# Substitutions in a minibinder against a Gordonia MarR family regulator

The target is a MarR family transcriptional regulator from Gordonia.

Target sequence: MTPSADDAAVPDLTKVEDLLQDLMTLRRTPRYRQLLVEGTGLDGRVTTMRVLRTVDVLARSGMSPSVGDLAQRLGMEHSNTSRTVDSVVDQGLLDKRKSTTDGRRFELTLTPRGERAIRELDDRRAKIHAEMTKGWRPDEVATLVELLEKLSSAYADLQRSSSSS

Starting binder sequence: MTEERKQEIIDRAVEIMIALHPENKKFYKENPGWYEEMRGASSNNVDYYSKRGATDDEIVAVLLYGPL

This is the structural model for those sequences.
């Protein structure tokens, strides 16, 4: 089957962008959030999960995350974030310590129990991913990854490109 | 911002989310603790972004696509 000249000139990314927005909202639904914690020590404690996950992500990016960094990432006022963090500390999952360079800054680290909770969440996520792609051909998953990487690179290139050519 | 306007913003976001993913209407009915947690997190986001100049529409977008 040979495509006609009318069919092939420019890819239509509108459908892809619509699907990405749908996936963003789907991942925020309460049912999806419940799936993320089911069977872990954080079942029923999604706010605790969000705090731990955010601390973990920021720490892996090379930060010493503070209560203020969490507040900004979570979109919460500093006082509410501080109370939420204190609850997670009381659960034994997080340590909070004053910064040695700024006495008004509190820095956050996962406890060994908090690290175990993150590993349980990672294992749960892996099980969800396996279930989501159950019945897919292995080449379908590989192709999806390739195309998403290419799309990501194309967006990044657009931000760097000049309009001249 | 008044408490009434805040609740209206959250209601708008919930209505849109349910329209996009209808199974979550039943989920919230069957799991009121999850509904309460979602509204509490949403309220924190509304307070945060409204104080930083976000419009109601921008805050609804945050509730759908950004932090919670």
């Amino acid at each position: 089957m040979t495509p006609s000249a009318d069919d092939a000139a420019v890819p239509d990314l509108t459908k892809v962008e619509d699907l990405l927005q749908d996936l963003m909202t789907l991942r925020r639904t309460p049912r999806y959030r419940q799936l993320l914690v089911e069977g872990t020590g954080l079942d029923g404690r999604v706010t605790t999960m969000r705090v731990l996950r955010t601390v973990d992500v920021l720490a892996r990016s090379g930060m010493s995350p503070s209560v203020g960094d969490l507040a900004q990432r979570l979109g919460m006022e500093h006082s509410n974030t501080s109370r939420t963090v204190d609850s997670v500390v009381d659960q034994g999952l997080l340590d909070k310590r004053k910064s040695t360079t700024d006495g008004r800054r509190f820095e956050l680290t996962l406890t060994p129990r908090g690290e175990r909770a993150i590993r349980e969440l990672d294992d749960r996520r892996a099980k969800i991913h396996a279930e989501m792609t159950k019945g897919w051909r292995p080449d379908e998953v590989a192709t999806l990854v390739e195309l998403l990487e290419k799309l990501s690179s194309a967006y990044a290139d657009l931000q760097r490109s000049s309009s001249s050519s | 911002m008044t408490e009434e306007r805040k609740q209206e913003i959250i209601d708008r976001a919930v209505e849109i989310m349910i329209a996009l993913h209808p199974e979550n209407k039943k989920f919230y009915k069957e799991n009121p603790g999850w509904y309460e947690e979602m509204r509490g997190a949403s309220s924190n986001n509304v307070d945060y972004y409204s104080k930083r100049g976000a419009t109601d529409d921008e805050i609804v977008a945050v509730l759908l696509y950004g932090p919670l």

All structures and outcomes here are predictions, and none rests on a binding measurement.

Mutant 1. The bottom line on Y48H is poorer predicted binding than the starting design, which serves as the reference. Binder Y48, in helix 3, lies against target loop residues G75, M76 and E77. The mutant has no reliable pose, but a smaller, more polar ring may cover this loop less well.

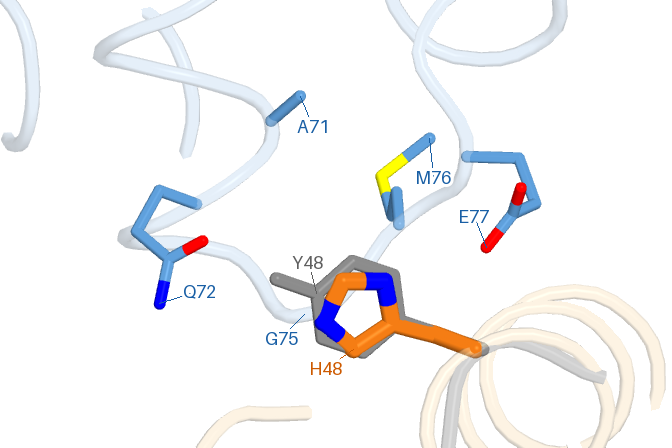
Y48H near target G75, M76 and E77, with the old side chain gray, the new one orange and target residues blue. Only one of the repeated predictions is pictured each time, with dashes for its possible hydrogen bonds; only those that persist from model to model count as bonds in the text.

Mutant 2. N31H rates as neutral for predicted binding and is not kept. Either residue in this binder loop only grazes target Q34. Elsewhere, binder N24 gains a hydrogen bond to the target R31 backbone and binder W34 meets target V37, without evident benefit.

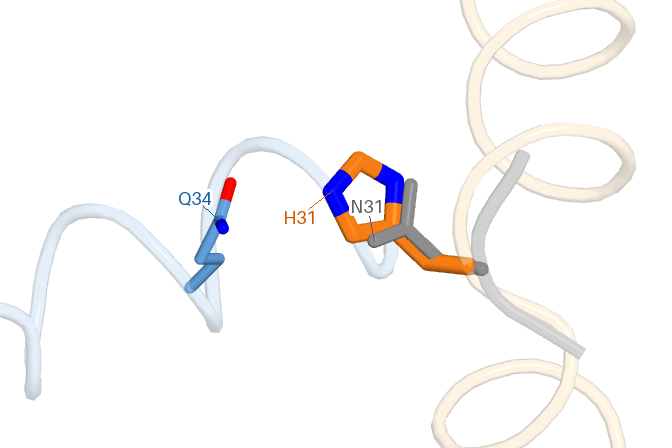
N31H beside target Q34.

Mutant 3. The computed affinity of Y48I falls far behind the reference. No dependable pose emerges. Branched isoleucine probably cannot reproduce the broad, flat face that tyrosine presents to target G75, M76 and E77.

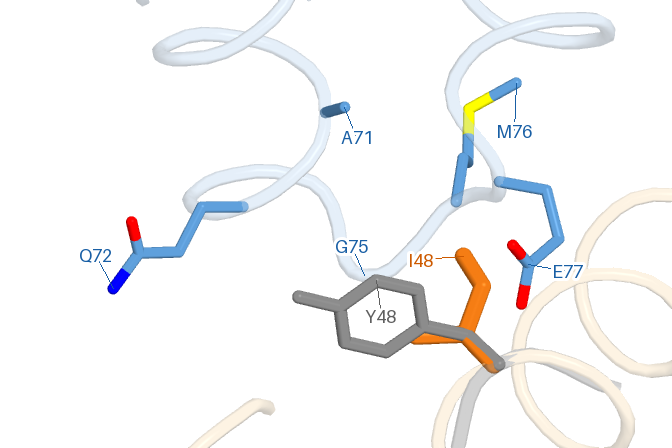
Y48I laid onto the earlier design's pose, near target G75, M76 and E77.

Mutant 4. For L64Y, the prediction is poorer binding. Binder L64, in helix 4, hydrogen-bonds to target R28 through its backbone. Tyrosine could in principle do the same, yet the complex becomes uncertain, perhaps because the ring disturbs local packing.

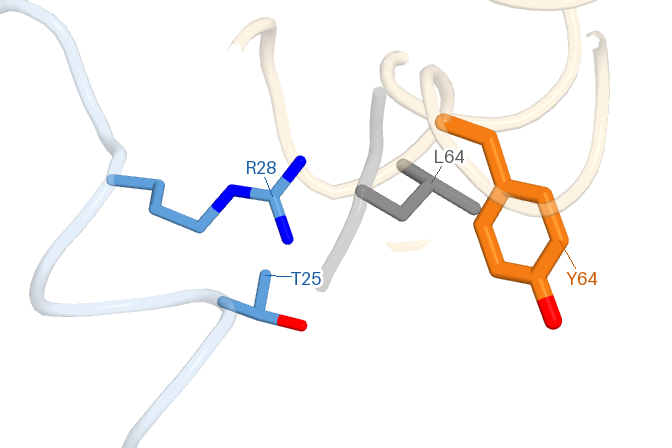
L64Y near target T25 and R28.

Mutant 5. L64F counts as a heavy loss for modelled binding, again without a trustworthy pose. Both aromatic replacements fare worse than leucine, suggesting that a ring is poorly accommodated beside the backbone bond to target R28. The contacts do not explain why phenylalanine costs more.

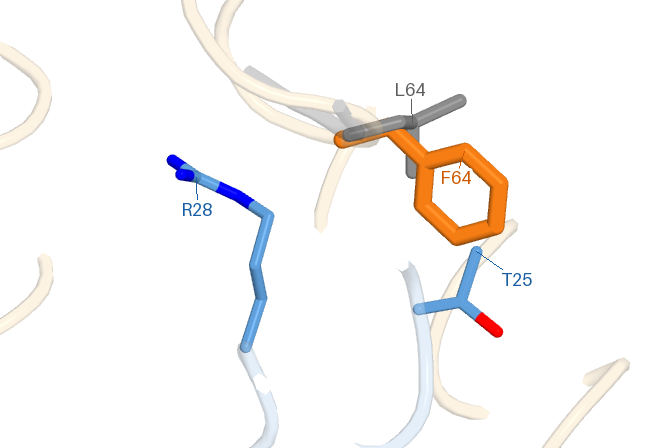
L64F near target T25 and R28.

Mutant 6. In predicted affinity, E37D comes out ahead and becomes the reference. In binder helix 3, glutamate hydrogen-bonds to target T47, whereas aspartate packs against target R45, forms a salt bridge with it and hydrogen-bonds to the target V46 backbone. Binder A41 also takes over from binder W34 in packing on V46. The shorter side chain seems to place its negative charge better for this arginine.

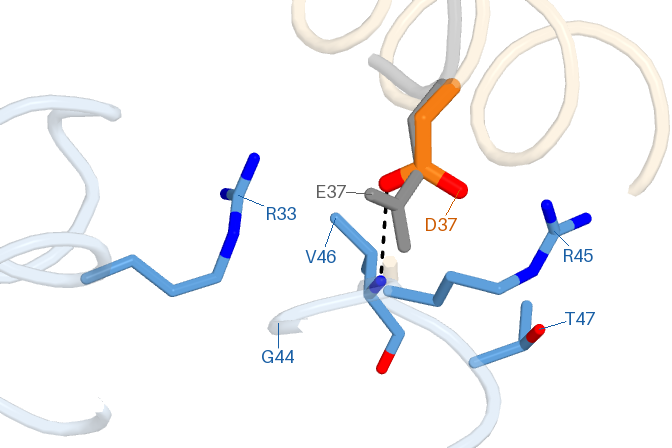
E37D among target R33, G44, R45, V46 and T47.

Mutant 7. The net result of G66F is weaker predicted binding. Glycine in the binder's terminal loop makes a backbone hydrogen bond to target R28, which phenylalanine merely brushes. Binder P67 gains packing on R28, but binder M17, L20 and H21 lose interactions with target T25. A bulky residue may shift the binder along this target helix.

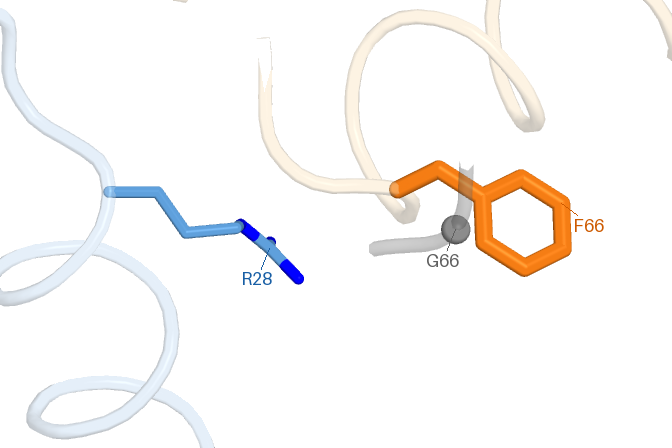
G66F beside target R28.

Mutant 8. E23R registers as a large setback for computed binding and yields no credible pose. Binder E23, in helix 2, has no stable target contact, so the contacts leave this unexplained. Reversing a charge near an arginine-rich target surface is one possible cause.

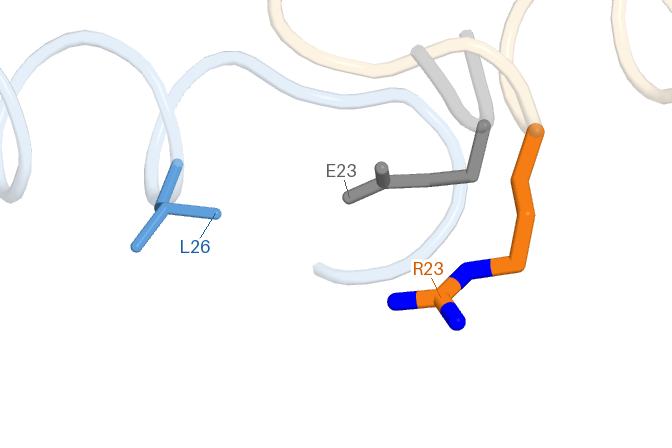
E23R near target L26.

Mutant 9. Set against the reference, Y49L trails far behind in predicted affinity. Binder Y49, in helix 3, rests on target G75, and the mutant cannot be placed with confidence. Glycine leaves the backbone exposed, which plausibly suits a flat ring better than leucine.

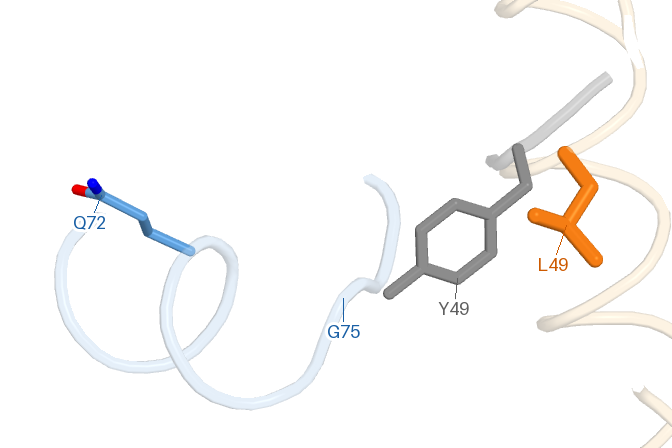
Y49L near target Q72 and G75.

Mutant 10. The bottom line on L20K is improved predicted binding, and the reference now carries E37D/L20K. Leucine in binder helix 1 packs against target T25, while lysine forms a salt bridge with target D22. Binder N24 gains a hydrogen bond to the target R31 backbone, and binder W34 reaches target G44. The new charge pair appears to outweigh the loss of the binder's H21 hydrogen bond and Y65 packing at T25.

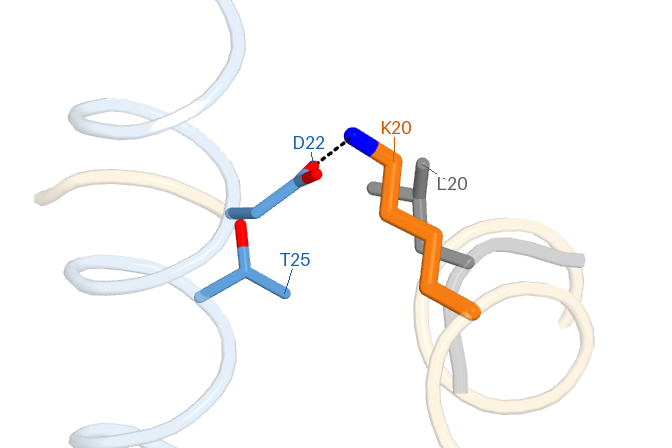
L20K near target D22 and T25.

Mutant 11. L63A rates as a major loss for predicted binding, with no reliable pose. Binder L63, in helix 4, bonds to target R28 through its backbone, which alanine shares. The leucine side chain may therefore support the fold that positions this backbone.

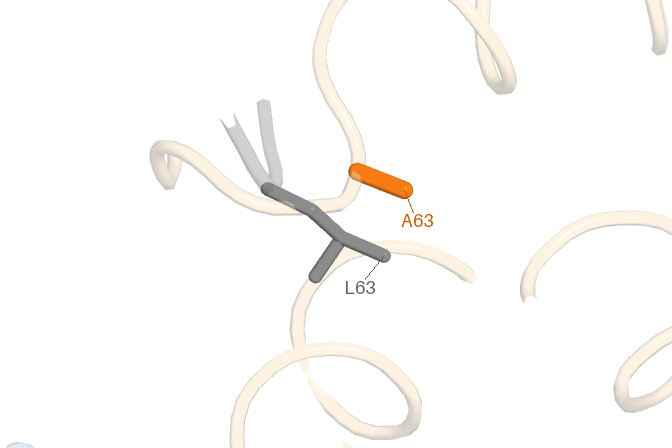
L63A, with no target residue close enough to be drawn.

Mutant 12. The modelled affinity of D47T comes out about even, and the reference stands. Aspartate and threonine at this helix 3 position of the binder both make only marginal contact with target E77. Removing a like charge so peripheral evidently matters little.

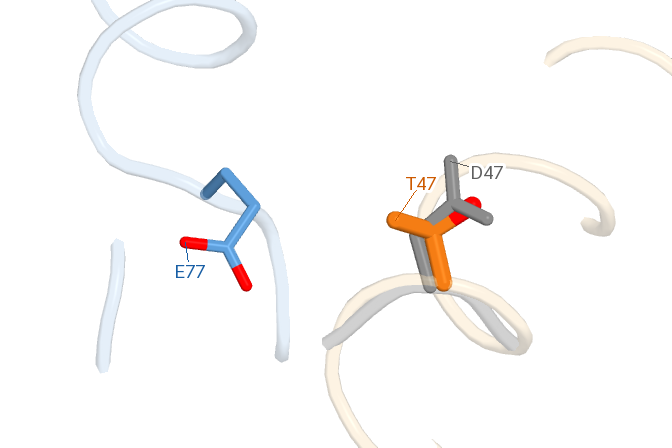
D47T near target E77.

Mutant 13. For M38I, predicted binding is essentially unaffected, and the substitution is dropped. Both hydrophobic residues, in binder helix 3, only skim target V46. Binder H21 and Y65 recover their interactions with target T25 while binder N24 loses its bond to the target R31 backbone, possibly an even exchange.

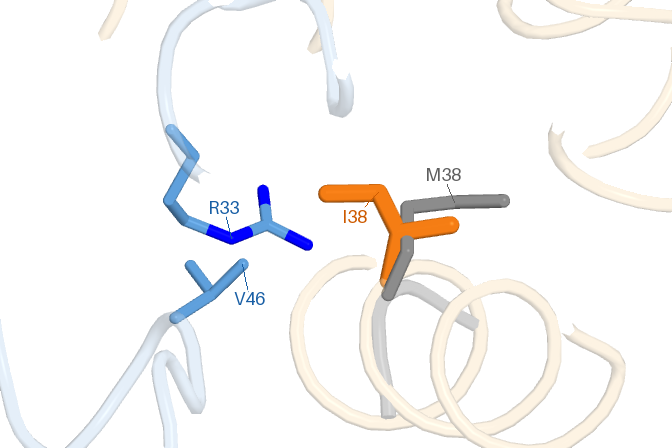
M38I near target R33 and V46.

Mutant 14. G66Y counts as a severe loss for computed binding. Glycine lies only loosely against target R28 in the current reference, and tyrosine packs on target R50 instead. Meanwhile, binder M17 separates from target T25 and T29, and binder H21 from T29. As with G66F, a ring here seems to unseat the binder from the surface around T25.

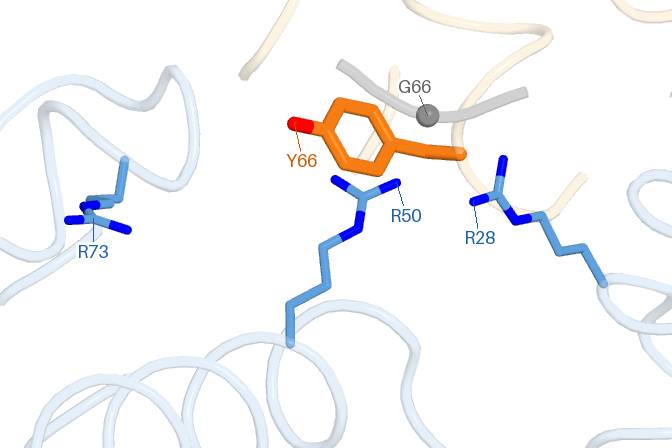
G66Y near target R28, R50 and R73.

Mutant 15. In expected affinity, W34D comes out behind the reference. Binder W34, in helix 3, covers target P30, R33, Q34 and G44, whereas aspartate holds no lasting contact. At target T25, binder H21, L64 and Y65 gain interactions and binder M17 loses its packing. These shifts apparently cannot replace the broad surface of tryptophan.

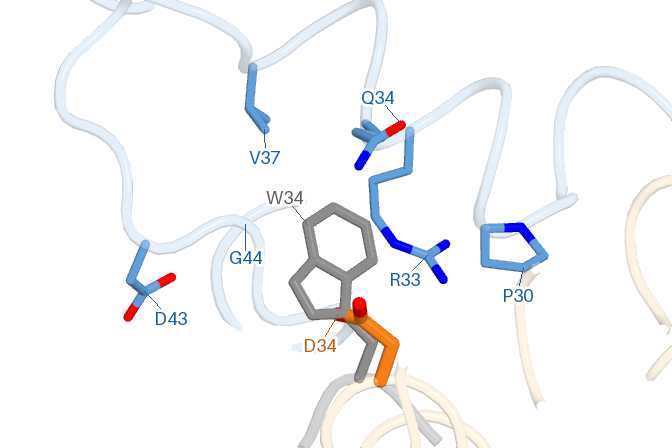
W34D near target P30, R33, Q34 and G44.

Mutant 16. The net result of Y48R is much poorer predicted binding, without a dependable pose. Although arginine could in principle pair with target E77, it joins histidine and isoleucine in falling short of tyrosine. The large aromatic face over target G75, M76 and E77 is the likely requirement.

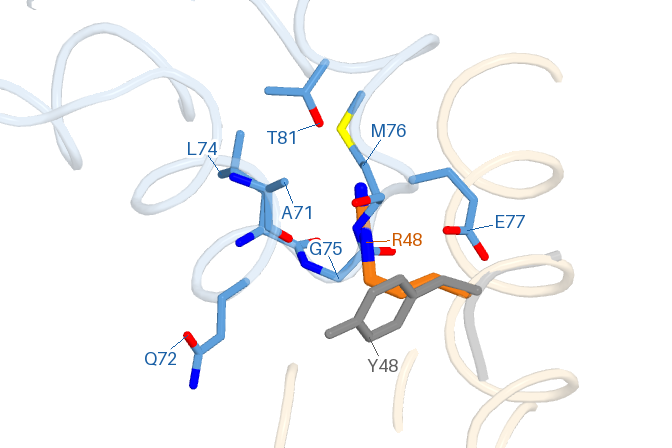
Y48R laid onto the earlier design's pose, near target G75, M76 and E77.

The best design is L20K/E37D, which has a confidently modelled interface and is predicted to bind far better than the starting design.

Final binder sequence: MTEERKQEIIDRAVEIMIAKHPENKKFYKENPGWYEDMRGASSNNVDYYSKRGATDDEIVAVLLYGPL

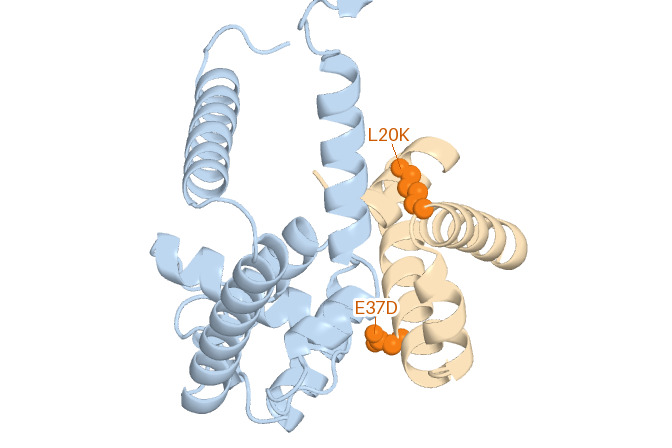
The final complex, with the target pale blue, the binder pale orange and the side chains that differ from the start as orange spheres.

The predictions favor a binder that combines broad aromatic surfaces with well-placed charges. Binder Y48 and Y49 cover the target loop around G75, and binder W34 covers the patch around target P30. Lysine is preferred at binder position 20, facing target D22. Aspartate is preferred at binder position 37, against target R45 and the V46 backbone, although its salt bridge is not evident in the final model.

Other interface residues are not tested by substitution. Binder M17, H21, N24, F27, Y28 and Y65 line the target from Q21 to Q34, binder N44 and N45 hydrogen-bond to target N80 and the L74–G75 backbone, and binder K51 and R52 pair with target E77.

The predictions also favor retaining binder L63, L64, G66 and E23. They argue against rings at binder positions 64 and 66, truncation at 63, arginine at 23, and the tested replacements of Y48, Y49 and W34. Binder positions 31, 38 and 47 tolerate the substitutions tried but show no predicted gain.